The target, a DUF3850 domain-containing protein: MCTVHELKIGPMFFSEVLSGNKKAEFRINDREFKCGDFLMLREWEGEYTGNQFIVRITHILEVSNLVSDCSNWVMLSIEPINDQSASVKG

The starting nanobody (VHH): EVQLVESGGGLVQPGRSLTLSCAASGFTVIGYVMGWYRQAPGKQRELVAAIYLGSTRYADSVKGRFTISRDNAKNSIYLQMNSLRPEDTALYYCAAEEEGIPETYWGQGTQVTVSS

Predicted starting complex, target first:
């Protein structure tokens, strides 16, 4: 079963995901991310702004073997789901 | 301590150019999304330009006139503003955000005024 993970995202990175310029999320693996799961990226600017965007996890990279002091970090490759402009608006 | 210090604002005539600079300290600019925002009196703050790794993005109103760039050696970003118009008049802010941490750092802003 696919899980939807809710994550906070700042406005500048939210905009980069919406534009398609940002195709991966670098996150602490504080939950059970799996390929095929979804991220609900909720825009946060000291509080939730009301904007959100849903993406699918397509690949997971364990970062700790590549960079010291990044233990428990993962790179989540992401892609948008179709027709999401209606979802963002409400 | 993260700090962003803007400079290069001023009063210019329409059609002229300015270059804004933002010097960063306390972090390495290449690892962040960096950008320029502006706020005119009575209006909401709006994105002007952003740079993240190898990608740049611009507001429609400035495409073709403004260019954002990054100098990693100087730990700085720049905004080259050409063909300035009175509607570009605003307080310009440098902003930065670290991936995975939803916290935006802001400079104090530099005023750009375009008038004859």
């Amino acid at each position: 079963m696919c899980t939807v993970h809710e994550l906070k995202i700042g406005p500048m990175f939210f905009s980069e995901v919406l534009s398609g310029n940002k195709k991966a999320e670098f996150r602490i693996n504080d939950r059970e991310f799996k390929c095929g799961d979804f991220l609900m990226l909720r825009e946060w600017e000291g509080e939730y702004t009301g904007n959100q965007f849903i993406v699918r996890i397509t690949h997971i990279l364990e970062v700790s073997n590549l960079v010291s002091d990044c233990s428990n970090w993962v790179m989540l490759s992401i892609e948008p789901i179709n027709d999401q402009s209606a979802s963002v608006k409400g | 301590e993260v700090q962003l210090v803007e400079s290069g604002g001023g009063l210019v005539q329409p059609g002229r150019s300015l270059t804004l600079s933002c010097a960063a300290s306390g972090f390495t600019v290449i690892g962040y999304v960096m950008g320029w925002y502006r706020q005119a009196p009575g209006k909401q703050r709006e994105l002007v330009a952003a740079i993240y790794l190898g990608s740049t993005r611009y507001a429609d109103s400035v495409k073709g006139r403004f260019t954002i760039s990054r100098d990693n050696a100087k730990n700085s970003i720049y905004l080259q503003m050409n063909s300035l118009r009175p509607e570009d008049t605003a307080l310009y802010y440098c902003a930065a955000e670290e991936e995975g941490i939803p916290e935006t750092y802001w400079g104090q802003g530099t005023q750009v005024t375009v008038s004859s």

The site centered on a helical stretch of the target carrying M12, F13, S15 and E16, with the target's K8, I9, K22, F26 and W44 nearby. The nanobody gathered V33, Y37, A95 and E97 around target M12, while its R57 and E99 formed salt bridges with target E16 and K22, respectively. Numbering runs sequentially along each chain and follows no antibody scheme.

Nothing here was measured: every structure and outcome is a computed prediction.

The first mutant, I30G+V33L, ranked far better than the start and became the running best. Both replacements lay in CDR1, where position 30 had no stable contact with the target before or after. Valine 33 had rested against target M12, F13 and E16, and leucine kept just the two hydrophobic partners. In CDR2, R57 gained a hydrogen bond to target S15 and closer contact with target E16, while Y52 lost touch with target K22. Leucine's extra carbon may have filled the greasy patch better, though a backbone effect from the glycine could also have contributed.

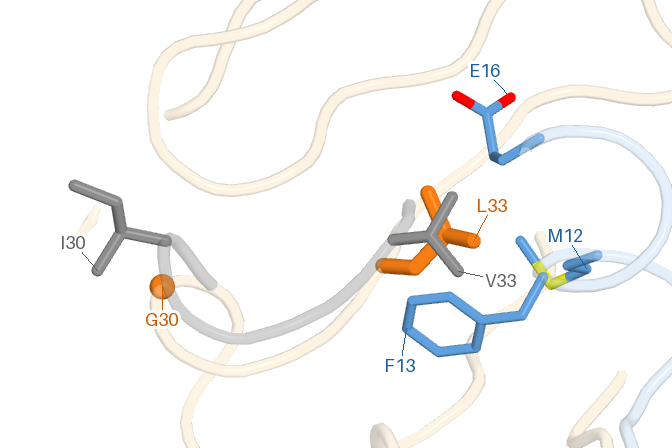
I30G+V33L near target M12, F13 and E16, with old side chains in gray, new ones in orange and target residues in blue. Here and below, any dashes link polar atoms that lie close in one sampled model; the text goes by what most predictions agree on, which may be fewer bonds.

With M34L+A96V, computed binding went down, and the running best stood. Position 34 in CDR1 and position 96 in CDR3 only grazed target M12, whichever side chains they carried, so the contacts do not explain the drop. Such positions often face into a nanobody's core, where a change of shape could disturb the support for the loops.

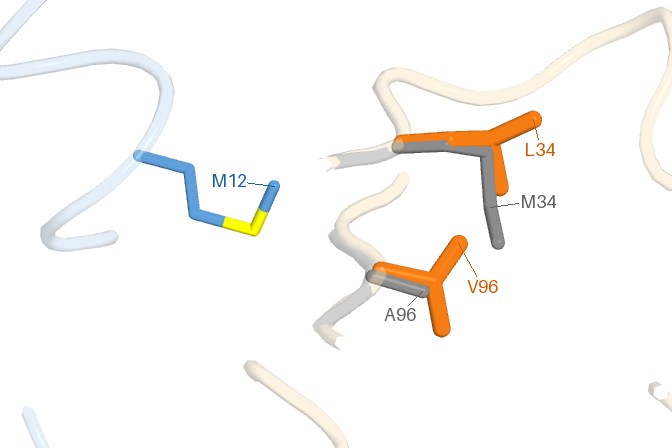
M34L+A96V beside target M12.

Y32W+Y52R had a positive predicted effect, and both replacements were carried forward. Neither aromatic residue at CDR1 position 32 engaged the target consistently. In CDR2, arginine 52 preserved the tyrosine's contact with target F13, although it put a positive charge near target K22. Meanwhile, the binder's L33 picked up target E16, and its R57 shifted its packing from target E16 to S15. The benefit may have come from these adjustments among neighbors, but it cannot be assigned to either replacement.

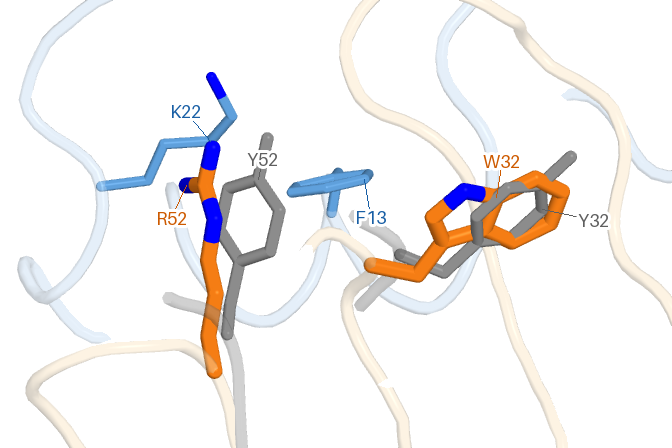
Y32W+Y52R with target F13 and K22.

A50K+R57S, both in CDR2, ranked worse than the running best and was dropped. Arginine 57 had lain along target S15 and S19, hydrogen bonding to both while pairing its charge with target E16. Serine was left with only a faint touch on that glutamate. Lysine 50 reached much farther than the alanine had, making its own salt bridge to target E16, a hydrogen bond to S15 and contact with M12. Its single amino group apparently could not stand in for the broader network of the arginine.

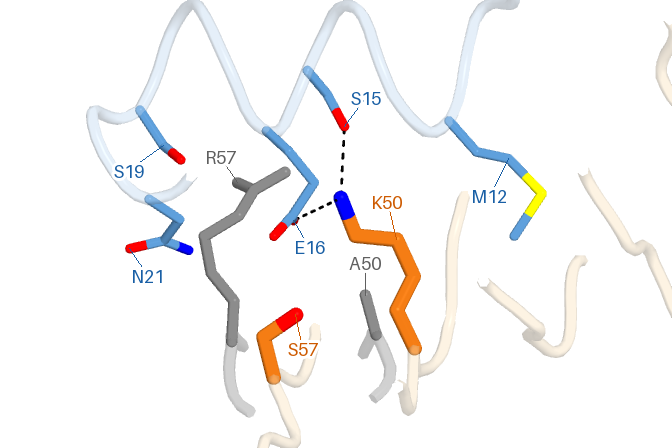
A50K+R57S among target M12, S15, E16, S19 and N21.

For G35W+G100I, the predicted effect was strongly negative. Glycine 35 in CDR1 had sat at the edge of target M12, and glycine 100 in CDR3 had skimmed target F26 and R27. The mutant could not be placed reliably on the target, leaving no new contacts to interpret. Glycine fits tight spaces and allows unusual backbone angles, and either property might have been needed here.

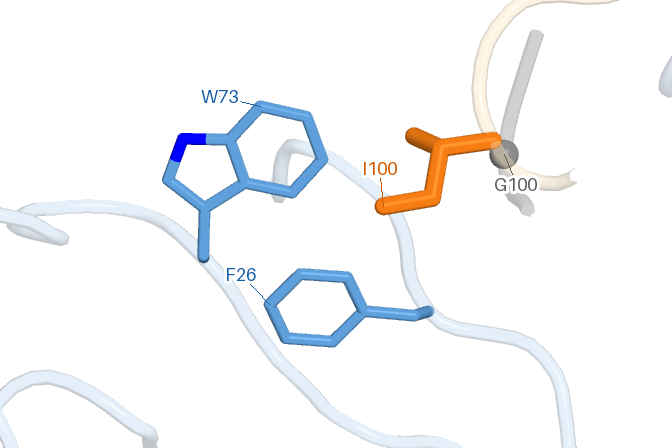
G100I next to target F26 and W73.

L33W+P102I sent computed binding sharply down. Leucine 33 in CDR1 had nestled against target M12, F13 and E16, while proline 102 in CDR3 had met the target strand at K8 and I9. No trustworthy complex emerged for the mutant. Tryptophan may have been too large for a space that accommodated valine and leucine, and losing proline may have loosened CDR3.

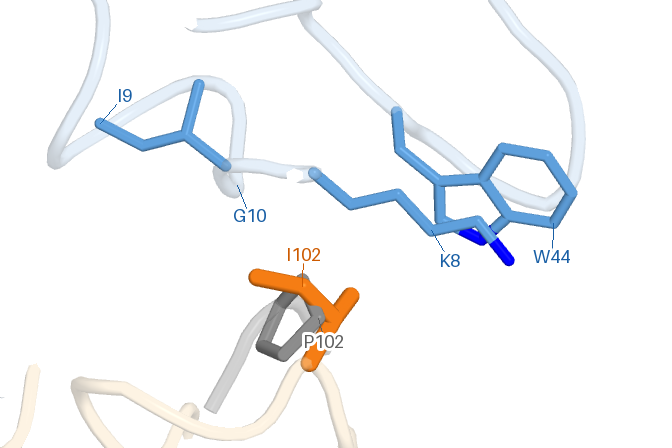
P102I with target K8, I9, G10 and W44.

The CDR3 pair A96L+P102T ranked far worse. Leucine 96 stayed as marginal to target M12 as alanine had been, and threonine 102 kept the proline's contact with target K8 but lost I9. Changes also reached CDR2, where R52 left target F13 and hydrogen bonded to the backbone of target N21, and R57 no longer lay against target S19. Such distant effects suggest that altering CDR3 changed how the whole nanobody sat.

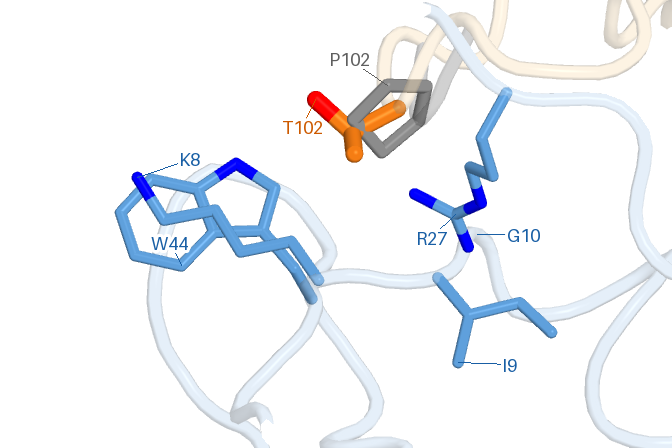
P102T alongside target K8, I9, G10, R27 and W44.

With R52N+I101F, computed binding went up, making this mutant the running best. Asparagine 52 in CDR2 had no lasting target contact, so it gave up target F13 but also ended the close approach of like charges at target K22. In CDR3, phenylalanine 101 reached target W73, which isoleucine had not, and neighboring P102 gained target W44. Two hydrogen bonds disappeared, from binder E99 to the backbone of target F26 and from binder W106 to target E45. Relief of repulsion, the new aromatic contact, or both plausibly outweighed those losses.

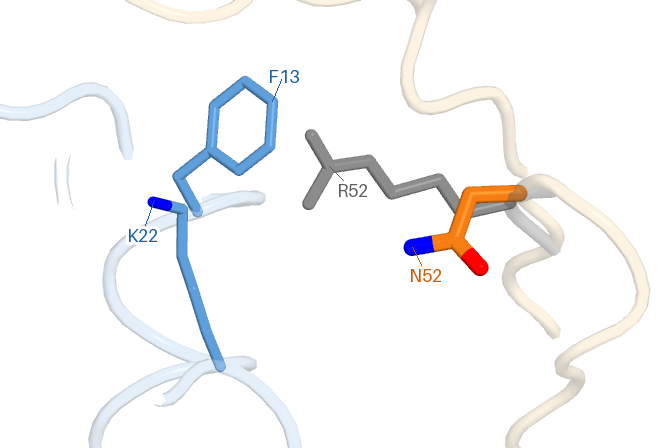
R52N near target F13 and K22.

E97L+P102I, both in CDR3, had a large negative predicted effect. Glutamate 97 had fitted against target G10, M12 and F13 and hydrogen bonded to the backbone of the latter two, while proline 102 had covered target K8, I9 and W44. The mutant's placement was too uncertain to read. A carboxylate suits the exposed backbone NH groups at the start of a helix, and a leucine side chain cannot accept their hydrogen bonds. That is a likely cost, though the missing proline may share the blame.

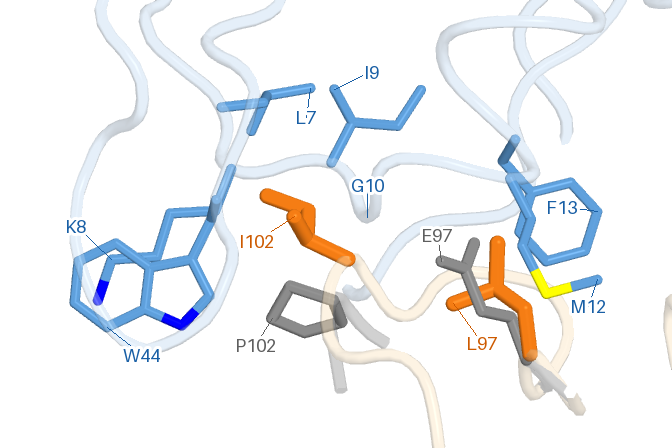
E97L+P102I laid onto the earlier design's pose, with target K8, I9, G10, M12, F13 and W44.

M34W+E97Y ranked far worse than the running best. Methionine 34 in CDR1 had only brushed target M12, whereas glutamate 97 in CDR3 had held the backbone of the target helix. With both replaced, the prediction settled on no dependable arrangement. Tyrosine can hydrogen bond, but its neutral hydroxyl on a bulky ring probably could not mimic the carboxylate, and tryptophan may have crowded the nanobody's interior.

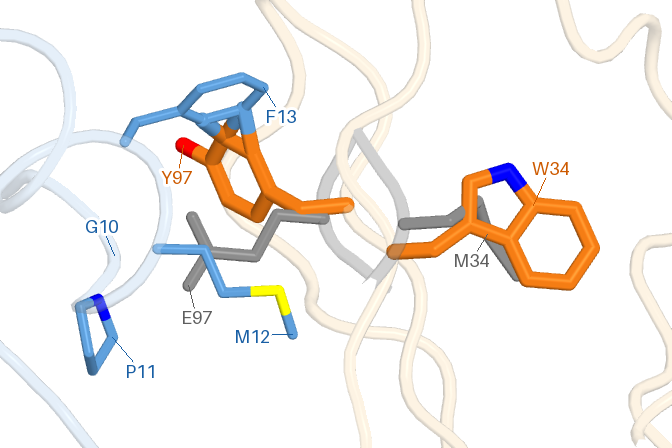
M34W+E97Y by target G10, P11, M12 and F13.

Computed binding fell steeply for E99L+G100F in CDR3. Glutamate 99 had touched target F13 and F26 and formed a salt bridge with target K22, and of these partners leucine retained only F13. Phenylalanine 100 found target F26 and W73, which glycine had hardly reached, but the binder's F101 lost its own hold on that tryptophan. The new ring seems to have competed with its neighbor, so the added hydrophobic surface may have bought little to offset the lost charge pair.

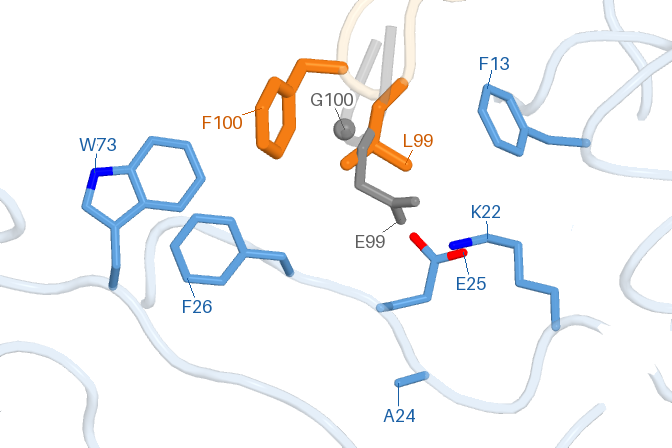
E99L+G100F among target F13, K22, E25, F26 and W73.

The predicted effect of G35R+P102M was heavily negative. A long, charged side chain replaced the CDR1 glycine bordering target M12, and a flexible one replaced the CDR3 proline lying against target K8, I9 and W44. Where they would sit is unclear, since the modelled complex was unreliable. Arginine may have had no room, and methionine, though hydrophobic, lacks the ring that lets proline constrain a loop.

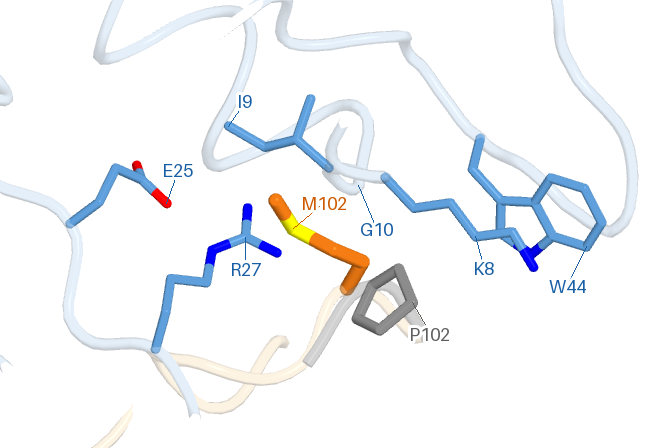
P102M laid onto the earlier design's pose, near target K8, I9, G10 and W44.

G35R+G100Y also ranked far worse. The CDR1 glycine had made only glancing contact with target M12, as had the CDR3 glycine with target F26, R27 and W73, and the mutant yielded no credible binding geometry. Enlarging either glycine had now gone badly with several different side chains. A residue that contributes little contact can still matter, perhaps by leaving space or allowing a turn.

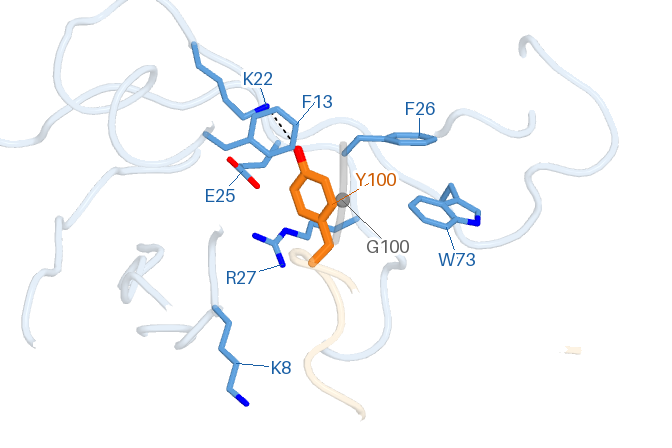
G100Y with target F13, K22, F26, R27 and W73.

With E99S+F101K in CDR3, computed binding went down. Serine 99 lost the salt bridge to target K22 and scarcely reached target F13 and F26. Lysine 101 made no persistent contact where phenylalanine had leaned on target W73. Removing the glutamate also took a negative charge away from target E25, but any relief there was apparently too small to cover the combined losses.

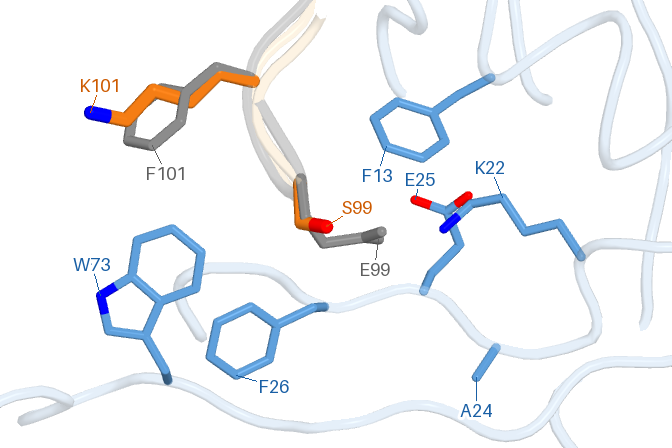
E99S+F101K near target F13, K22, E25, F26 and W73.

R57N+E99Q had a negative predicted effect. In CDR2, asparagine 57 offered a hydrogen bond to target E16 in place of the salt bridge and lost target S15 and S19. In CDR3, glutamine 99 kept the contacts with target F13 and F26 but met target K22 through a hydrogen bond alone. Both charged partners were thus still engaged, which suggests that the binder's charges, the arginine's reach, or both were worth more than neutral substitutes.

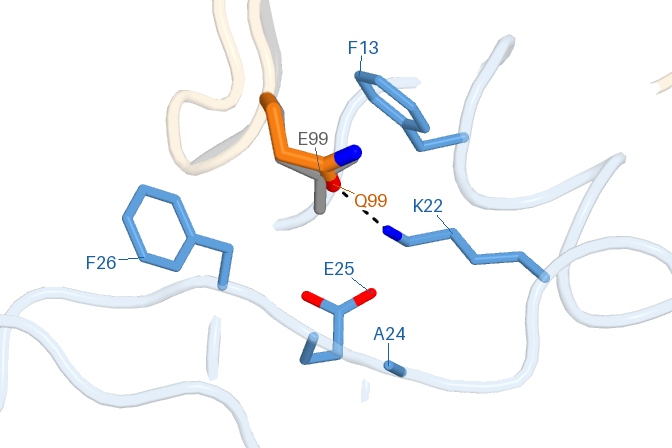
E99Q beside target F13, K22, A24, E25 and F26.

M34F+A96R ranked far worse. Methionine 34 in CDR1 and alanine 96 in CDR3 had both been peripheral to target M12, and the mutant had no well-defined position on the target. The old contacts say little about so large a drop. A rigid ring and a long, charged chain may have disrupted the nanobody's own packing next to its interface residues L33 and E97.

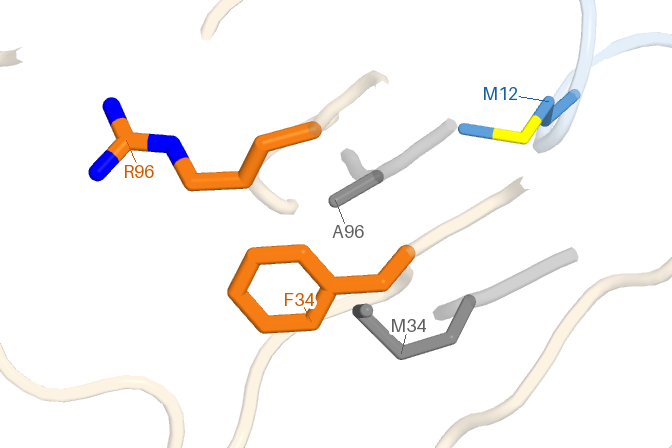
M34F+A96R next to target M12.

The best design overall was the one reached with R52N+I101F. Relative to the start it carried I30G+Y32W+V33L+Y52N+I101F, ranked far better, and had a confidently predicted interface.

Its sequence: EVQLVESGGGLVQPGRSLTLSCAASGFTVGGWLMGWYRQAPGKQRELVAAINLGSTRYADSVKGRFTISRDNAKNSIYLQMNSLRPEDTALYYCAAEEEGFPETYWGQGTQVTVSS

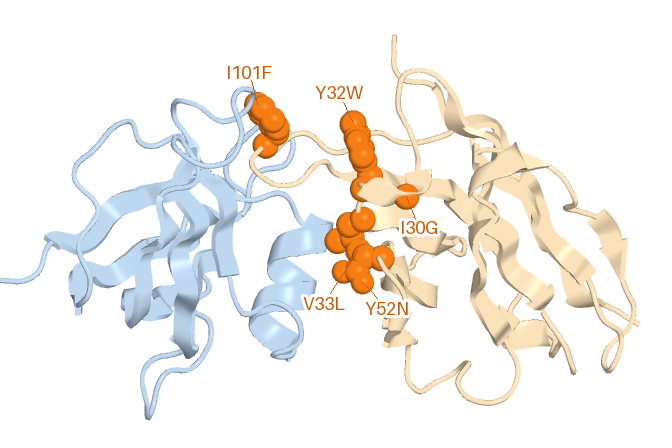
The whole final complex, with the target in pale blue, the binder in pale orange and side chains that differ from the start as orange spheres.

For this target, the predictions favored a binder that surrounds target M12 and F13 with snug, mostly hydrophobic contacts. Binder L33 touched both, with Y37, A95 and T104 also lining the methionine. Around that center they favored charged side chains: glutamate at binder 97 for the backbone of the target helix, arginine at 57 for target S15, E16 and S19, and glutamate at 99 for target K22. Framework R45 added a salt bridge to target E45, though it was never varied. The preferred CDR3 also had an aromatic ring at 101 against target W73 and proline at 102 against target K8, I9 and W44, while binder position 52 did well as a small, neutral residue.

The predictions disfavored stripping the charges from binder positions 57, 97 or 99, replacing P102, enlarging G35, G100 or A96, altering M34, and growing position 33 to tryptophan. Because every mutant carried two replacements, each of these preferences is an inference from pairs, firmest where different side chains with different partners told the same story.